# Side-chain changes in an antibody Fv against glucose-6-phosphate isomerase

The target was glucose-6-phosphate isomerase from Eubacteriales: MRIVFDDIKESLAPNFKGGEKSFASRAYSDGKNKMMKGRLVPGASIGLHRHEGNCEMIYVLEGSGKMLYDGGEERLSAGDFHYCPEGHEHSFINDGDRDLVFIAVVPAQ

The starting Fv, numbered sequentially along each chain: VH: EVQLLESGGGLVQPGGSLRLSCAASGLTLSDYAMTWVRQAPGKGLEWVSGIRANGDKTYYADSVKGRFTISRDNSKNTLYLQMNSLRAEDTAVYYCAKNRRGGGFLDYWGQGTLVTVSS VL: DIQMTQSPSSLSASVGDRVTITCRSSQGIFSILAWYQQKPEKAPQSLIYAASRLASGVPSRFSGSGSGTDFTLTISNLQPEDFATYYCQQNFKMPSTFGGGTKVEIK

Folding the sequences together gives this model.
């Protein structure tokens, strides 16, 4: 099936998972998998959170950000892929001056 | 019950070497990032080194980079800090600590082992 | 490196008091800050992580607030066991760094 994120209304979640500002997303879910196009404006973040019963895969389309993961840090920019396995915590932070735009998939485990 | 037990501290002359051990029980060490923190007598806490859960990345404070090496042996459930080219300013109590599974925050600490670097 | 400045370096207080300790970072760290308590001759213990989240087993009289560069630890209704030294720590950028500590003493 084809999913057209531009046909899905963007939803804003303030302080998502205890993060800064808002997480903007366009999401499709089939009960097992959540698929979304996400956006963090400069200074916005998804707060630190644990994946239980699922994992998360993130592909960056535009911009760059810092991923806090597994006791360290990773910088992600356009073309980079991040994998957060089940039972791990991560936080995605736009510490730059451009919108951070990414695809995220949250499959059930 | 989670326990972290540091050992291997002692008196050593400047330029010498020591290896600290941190034996873990009540947890599987390879599931967590781990950190060494030190505290000189009468002073505050200083972050020394960290290692990610899968061991693929290590981090060091500038004051110890090139002289200290963090490592672990998953079969022995033990974290190590190899300290070479020791200096008087390395004198401290050395703590090992378990990170949470993200954000680099420390959620459990050992009791520490004293390293004294003196002529 | 990100420098962490704690204020005050020490304070005297009585049981029952409200105590406020501040921590300032040399650059923005979002909310990636922890607080630790250390009693004399003991290892540090986790109090607060992610600026405002209580660690397991920590009494609700402890609270943390702030984001960006300015952070506060508040102890309401100070108890005898709260006389200790408190450290903040940033984990936003490696190497991680601690504040200089705040000693809370009995008046």
């Amino acid at each position: 099936m084809r999913i057209v994120f531009d046909d899905i209304k963007e939803s804003l979640a303030p302080n998502f998972k205890g993060g800064e500002k808002s997480f903007a997303s366009r999401a499709y879910s089939d009960g097992k998998n959540k698929m979304m196009k996400g956006r963090l404006v400069p200074g916005a973040s998804i707060g630190l959170h644990r994946h239980e019963g699922n994992c998360e895969m993130i592909y960056v389309l535009e911009g760059s950000g810092k991923m806090l993961y597994d006791g360290g840090e990773e910088r992600l920019s356009a073309g980079d892929f991040h994998y957060c396995p089940e039972g791990h915590e991560h936080s995605f932070i736009n510490d730059g001056d451009r919108d951070l735009v990414f695809i995220a998939v949250v499959p059930a485990q | 019950e989670v326990q972290l037990l540091e050992s291997g501290g002692g008196l050593v002359q400047p330029g010498g070497s020591l290896r600290l051990s941190c034996a873990a029980s009540g947890l599987t060490l390879s599931d967590y990032a781990m950190t060494w923190v030190r505290q000189a007598p009468g002073k505050g806490l200083e972050w020394v080194s960290g290692i990610r859960a899968n061991g693929d990345k290590t981090y060091y404070a500038d004051s110890v980079k090139g002289r200290f090496t963090i490592s672990r042996d998953n079969s022995k459930n033990t974290l190590y800090l190899q300290m070479n080219s020791l200096r008087a300013e390395d004198t401290a109590v050395y703590y090992c600590a378990k990170n949470r599974r993200g954000g680099g925050f420390l959620d459990y600490w050992g009791q520490g082992t004293l390293v004294t670097v003196s002529s | 490196d990100i420098q962490m400045t704690q204020s005050p370096s020490s304070l005297s207080a009585s049981v029952g008091d409200r105590v406020t300790i501040t921590c300032r970072s040399s650059q923005g760290i979002f909310s990636i800050l922890a607080w630790y308590q250390q009693k004399p001759e003991k290892a540090p213990q986790s109090l607060i992580y992610a600026a405002s989240r209580l660690a397991s087993g920590v009494p609700s009289r402890f609270s943390g607030s702030g984001s960006g560069t300015d952070f506060t630890l508040t102890i309401s209704n100070l108890q005898p066991e709260d006389f200790a030294t408190y450290y903040c720590q940033q984990n936003f950028k490696m190497p991680s760094t601690f504040g200089g500590g705040t000693k809370v003493e009995i008046k």

Every structure here, and every gain, loss or tie, was computed rather than measured.

Variant 1. VL F92P scored far below the parent, the starting Fv. In CDR-L3, F92 had packed against target K66 and I93 and made a backbone hydrogen bond to K66. Proline lacks both the aromatic ring and the amide hydrogen, and it constrains the loop, any of which may explain why the complex could no longer be modelled reliably.

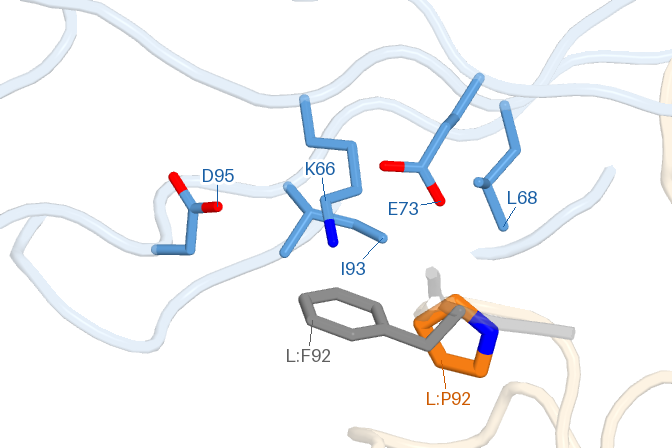
VL F92P is shown near target K66 and I93, with the old side chain gray, the new one orange and target residues blue. These views use one predicted model apiece and draw its polar contacts as dashes; the text follows the consensus of the predictions, so the two can differ.

Variant 2. VH G103R + VL N91G badly underperformed in silico. These CDR-H3 and CDR-L3 residues had only grazed target L48 and L68, respectively. No dependable binding mode emerged, so the contacts could not say whether the added bulk or the added flexibility was responsible.

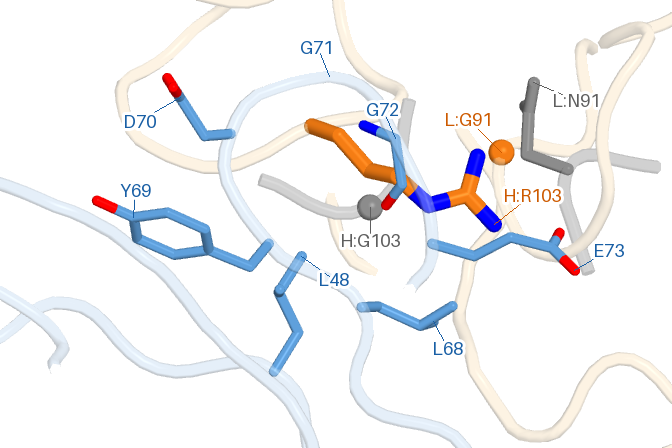
VH G103R + VL N91G is shown with target L48 and L68.

Variant 3. VH R101D was predicted to strengthen binding greatly and became the parent. In CDR-H3, R101 had packed on target G87 and H88 and paired its backbone with E89, but sat near the positive target R50. Aspartate hydrogen-bonded to target H88 and the backbones of D70, G71 and E89. That richer network plausibly helped, although a new like-charge neighbor appeared in target D70.

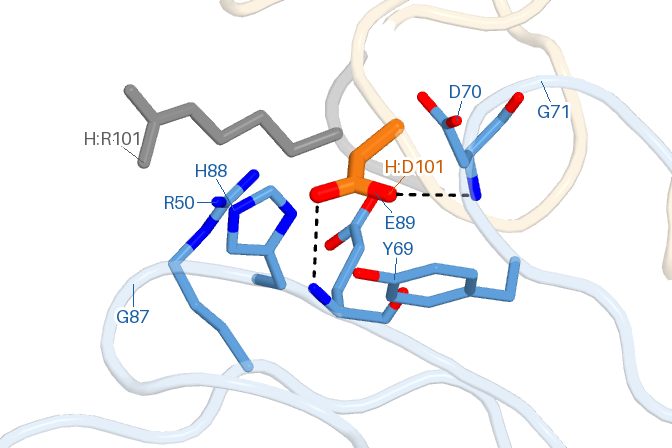
VH R101D is shown among target R50, D70, G71, H88 and E89.

Variant 4. VL F30R + VL K93S was predicted to diminish binding sharply. The CDR-L1 phenylalanine had covered target E20, G43, S45, I93 and D95, whereas arginine kept only E20. VL R53 also lost its hydrogen bond to the target K17 backbone. VL position 93 stayed peripheral, which suggested, without proving, that the cost lay at position 30.

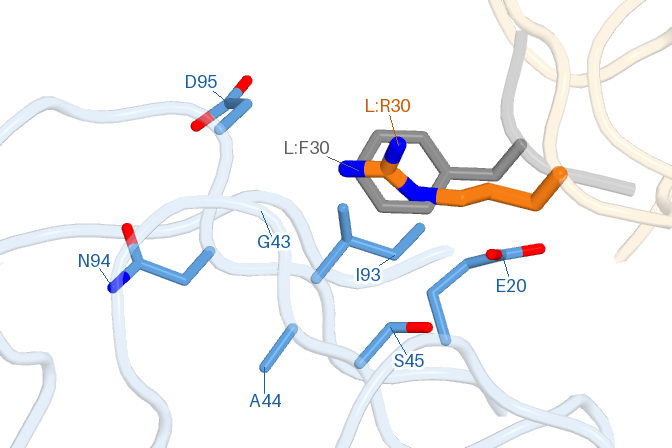
VL F30R is shown facing target E20, G43, S45, I93 and D95.

Variant 5. VH D101N + VH G103L scored well below the parent. Asparagine removed the charge from the residue bonded to target H88, while leucine enlarged a glycine lying beside target L48 and L68. The model gave no trustworthy placement, and crowding within CDR-H3 was only one possible cause.

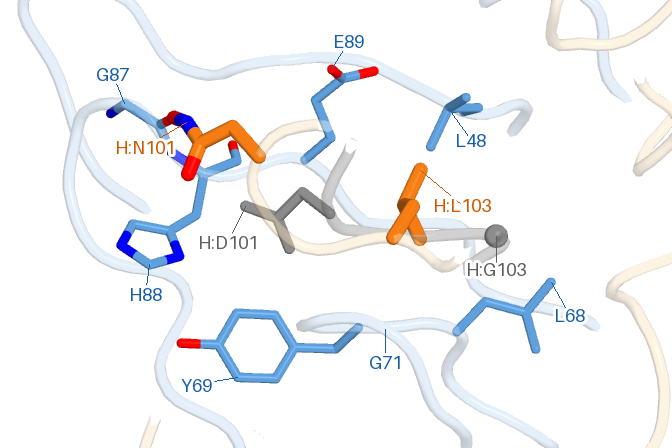
VH D101N + VH G103L is shown near target L48, L68, H88 and E89.

Variant 6. With VH G102S + VL R53Y, binding was predicted to weaken greatly. VH G102 had paired its backbone with target E89, and R53 in CDR-L2 had hydrogen-bonded to the backbones of target K17 and L48. Tyrosine cannot reproduce arginine's several donors, but the docking was too uncertain to show which change mattered.

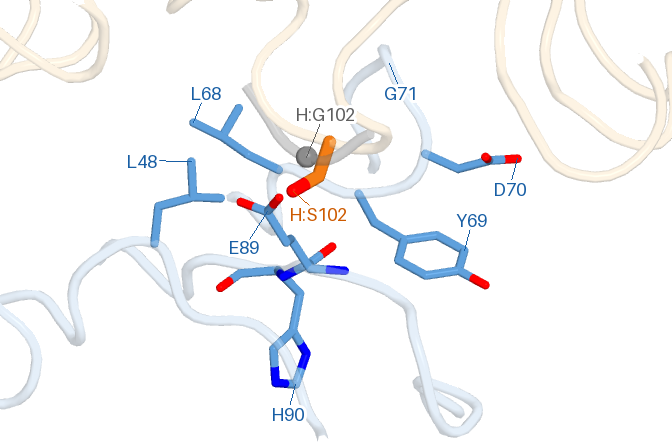
VH G102S is shown beside target D70, G71 and E89.

Variant 7. VH R100L + VH D101N underperformed by a wide margin in silico. Leucine gave up the salt bridge from VH R100 to target E89. Asparagine still touched target D70 and E89 but made none of aspartate's hydrogen bonds, and VH F105 slipped off target L48. Losing so many polar links probably outweighed ending the repulsion between VH R100 and target R50.

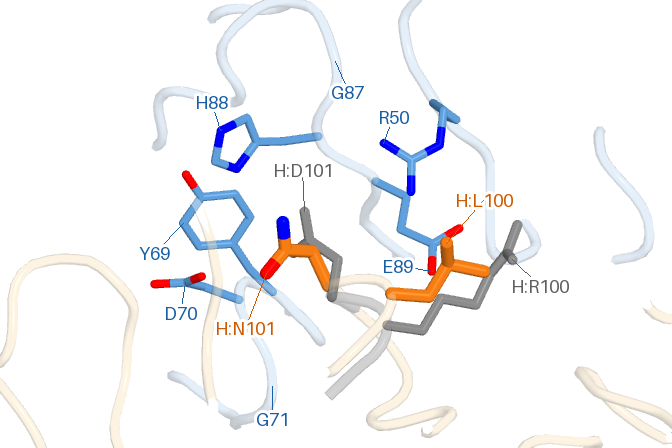
VH R100L + VH D101N is shown with target R50, D70, H88 and E89.

Variant 8. VH A53S + VH G104Q scored about level with the parent and was not kept. In CDR-H2, serine added a hydrogen bond to target D70 while retaining the backbone one. Glutamine, replacing a glycine with little contact, packed on target L48, L68 and G71 and bonded to the G71 and G72 backbones. VH D101 traded its backbone pairing with target G71 for one with E89, so rearrangement may have offset the additions.

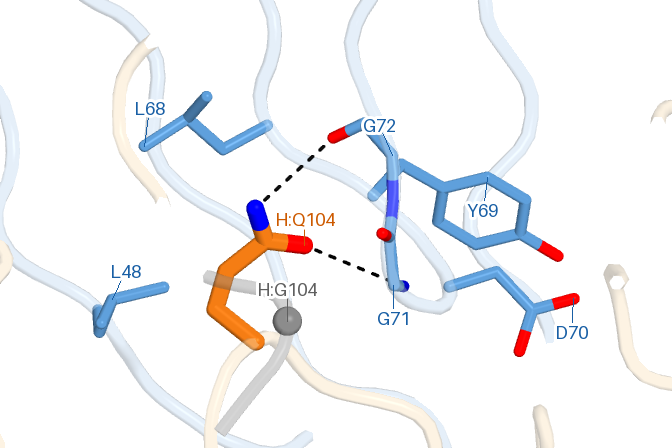
VH G104Q is shown near target L48, L68, G71 and G72.

Variant 9. VH G104L alone was predicted to diminish binding substantially. Leucine packed on target L68, G71 and G72, and the loop's backbone bonds shifted, with VH G103 replacing VH D101 as the partner of target G71. Unlike glutamine, leucine had no side-chain hydrogen bonds to offer the target backbone, which may have made its bulk harder to accommodate.

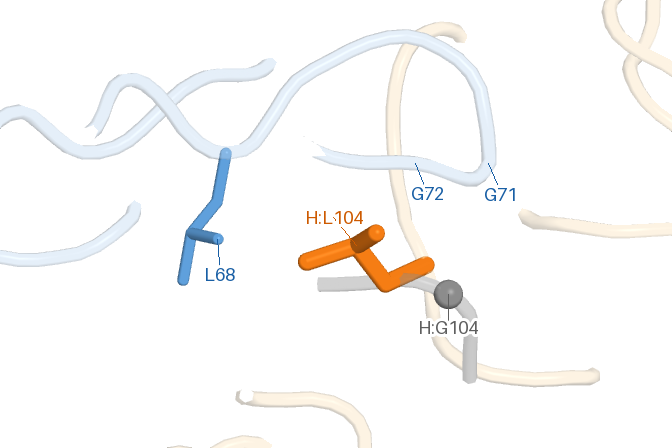
VH G104L is shown against target L68, G71 and G72.

Variant 10. VH A33R scored far below the parent. The CDR-H1 alanine had just brushed target D70 and G71, while arginine bonded to the G71 backbone and packed on G71 and G72. However, VH R52 lost its packing on target D70, and VH D101 its packing on target E89. The long side chain apparently disturbed its neighbors.

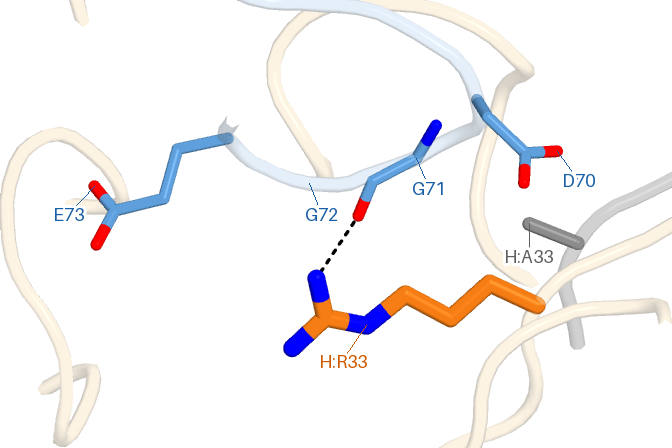
VH A33R is shown beside target D70, G71 and G72.

Variant 11. In silico, VH G102A + VL F30Y markedly underperformed the parent. Alanine packed on target Y69 and E89 but lost glycine's backbone pairing with E89. Tyrosine retained target E20, S45 and I93 while leaving G43 and D95. Either small addition, the methyl or the hydroxyl, could have spoiled a close fit.

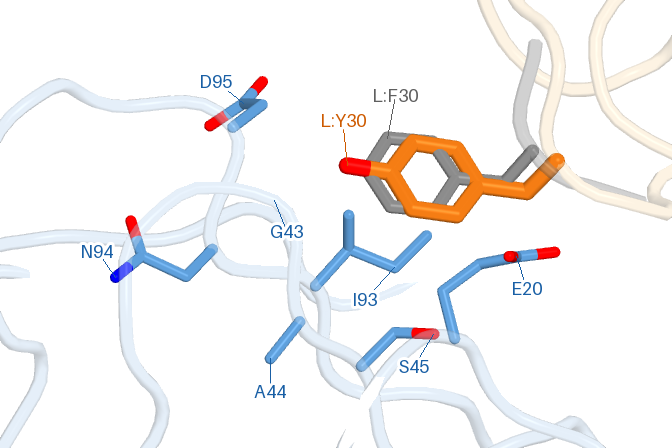
VL F30Y is shown with target E20, G43, S45, I93 and D95.

Variant 12. VH R52F was predicted to weaken binding considerably. In CDR-H2, arginine had formed salt bridges with target D70 and E74. Phenylalanine instead packed against both acids and target Y69, and the CDR-H3 backbone bonds rearranged. Pressing a nonpolar ring against carboxylates was a likely cost.

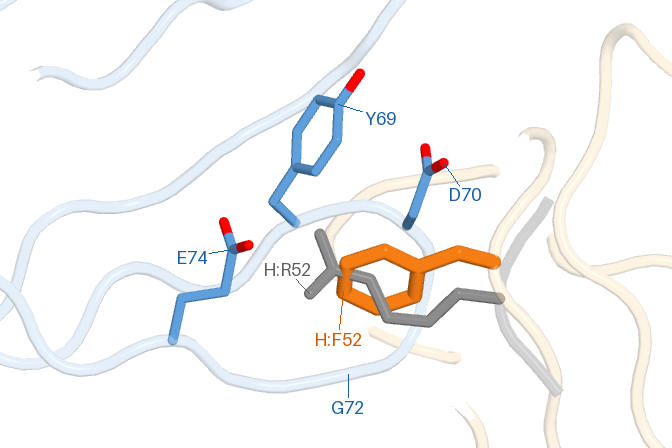
VH R52F is shown facing target Y69, D70 and E74.

Variant 13. VH R52N + VH A53S outperformed the parent in silico and replaced it. Asparagine also surrendered both salt bridges, hardly reaching target D70, while serine again gave D70 an extra hydrogen bond. The bridges were therefore dispensable here, suggesting that phenylalanine's trouble had been its ring. Neither change was tried alone, so neither could take the credit.

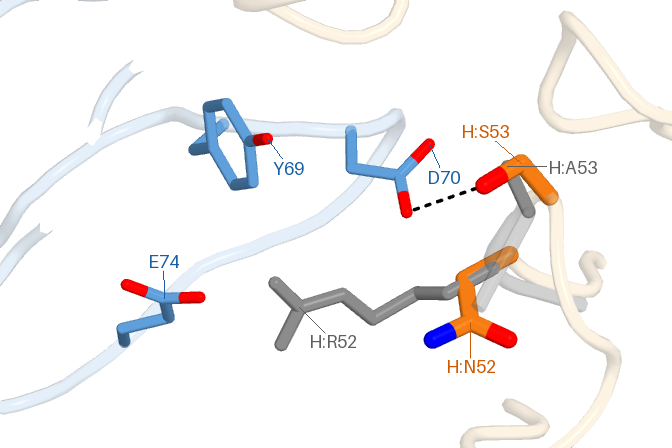
VH R52N + VH A53S is shown near target D70 and E74.

Variant 14. VH D101R + VL F30H was predicted to boost binding and was carried forward. The restored arginine kept a hydrogen bond to target H88, paired its backbone with E89 and removed the like charge beside D70. Histidine covered less surface than phenylalanine but packed on target E20 and hydrogen-bonded to S45. VH G102 and VH Y59 also gained bonds to the backbones of target D70 and E73, respectively. Since aspartate had earlier beaten arginine, either the preference at VH 101 depended on its surroundings or histidine more than paid for the reversal.

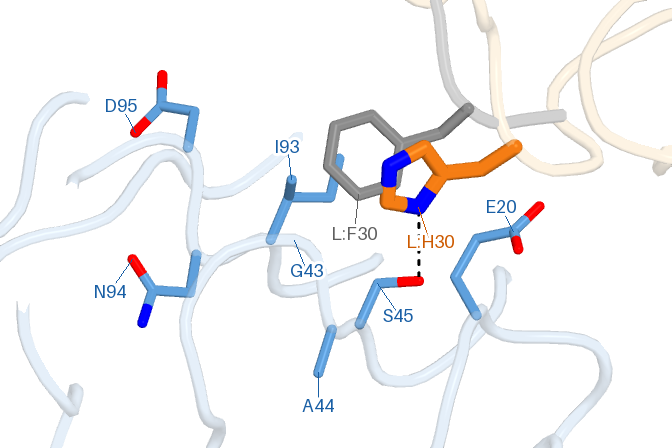
VL F30H is shown with target E20, S45 and I93.

Variant 15. VH A33V + VH F105V scored far below the new parent. One valine added branching beside target D70 and G71, and the other removed the ring that had rested on target L48. No credible complex was obtained, leaving crowding and lost packing both possible.

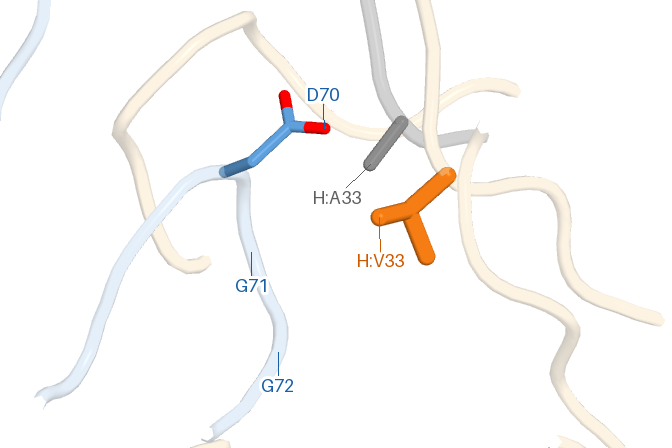
VH A33V is shown beside target D70, G71 and G72.

Variant 16. For VH N99M, the prediction was much weaker binding. Methionine packed on target G71, which the CDR-H3 asparagine had scarcely met. The contacts did not explain the drop, though asparagine may have helped shape its own loop.

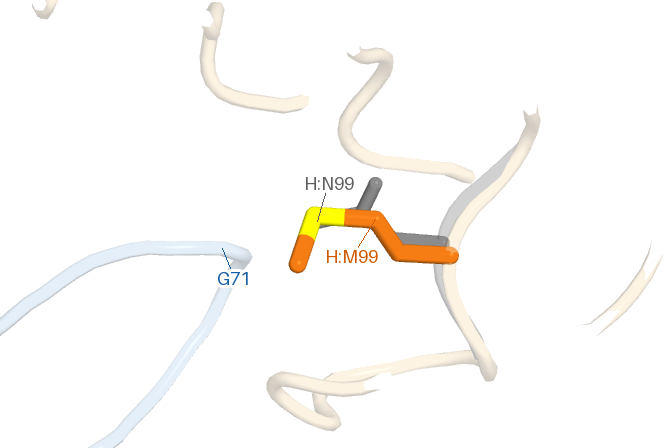
VH N99M is shown next to target G71.

Variant 17. VH Y59N left predicted binding essentially unchanged, and the parent was retained. The CDR-H2 tyrosine had packed on target G72 and bonded to the E73 backbone, whereas asparagine made no consistent contact. Those interactions seemed to contribute little.

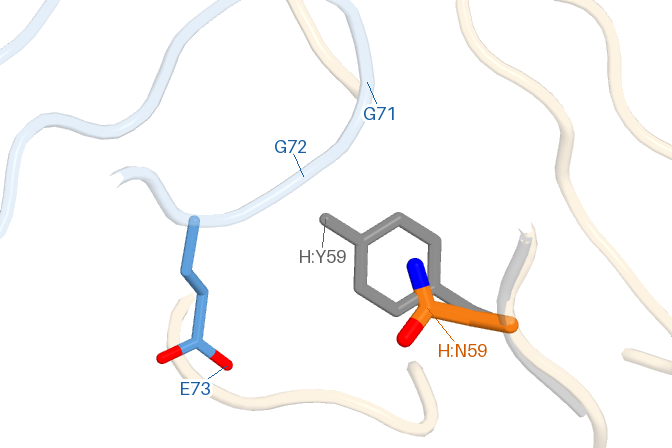
VH Y59N is shown near target G71, G72 and E73.

The best design was variant 14, which carried VH R52N + VH A53S + VL F30H, had VH R101 restored, and scored far above the starting Fv: VH: EVQLLESGGGLVQPGGSLRLSCAASGLTLSDYAMTWVRQAPGKGLEWVSGINSNGDKTYYADSVKGRFTISRDNSKNTLYLQMNSLRAEDTAVYYCAKNRRGGGFLDYWGQGTLVTVSS VL: DIQMTQSPSSLSASVGDRVTITCRSSQGIHSILAWYQQKPEKAPQSLIYAASRLASGVPSRFSGSGSGTDFTLTISNLQPEDFATYYCQQNFKMPSTFGGGTKVEIK

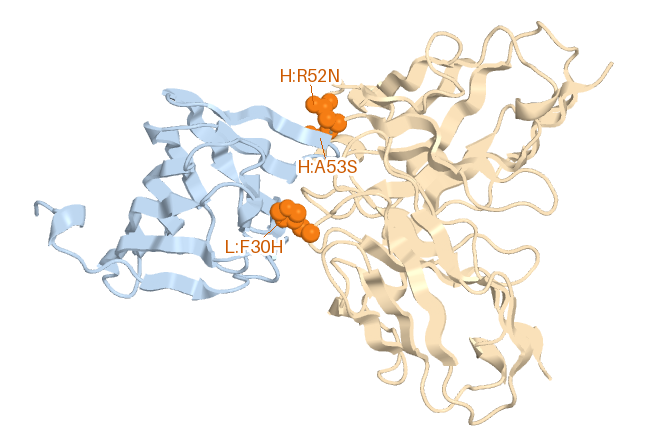
The final complex is shown with the target pale blue, the binder pale orange and side chains differing from the start as orange spheres.

The predictions favored a binder that met the target's D70–G71 turn with small or polar residues: VH N52 and S53 at D70, and glycines at VH 102 and 103 pairing with the backbone. They also favored a salt bridge from VH R100 to target E89 and a hydrogen bond from VH 101 to target H88, supplied by aspartate or arginine depending on context.

Around that polar center, the favored design kept aromatic packing, with VL F92 on target K66 and I93 and VH F105 on target L48. VL R53 bonded to the backbones of target K17 and L48, and VL H30 offered a polar ring to target E20 and S45. Several of these preferences rested only on paired changes.

The clearest changes to avoid were proline at VL 92, arginine at VH 33, and large nonpolar side chains at VH 52, 99 and 104. Near the target's turn, the predictions favored preserving a close, hydrogen-bonded fit over simply adding contact.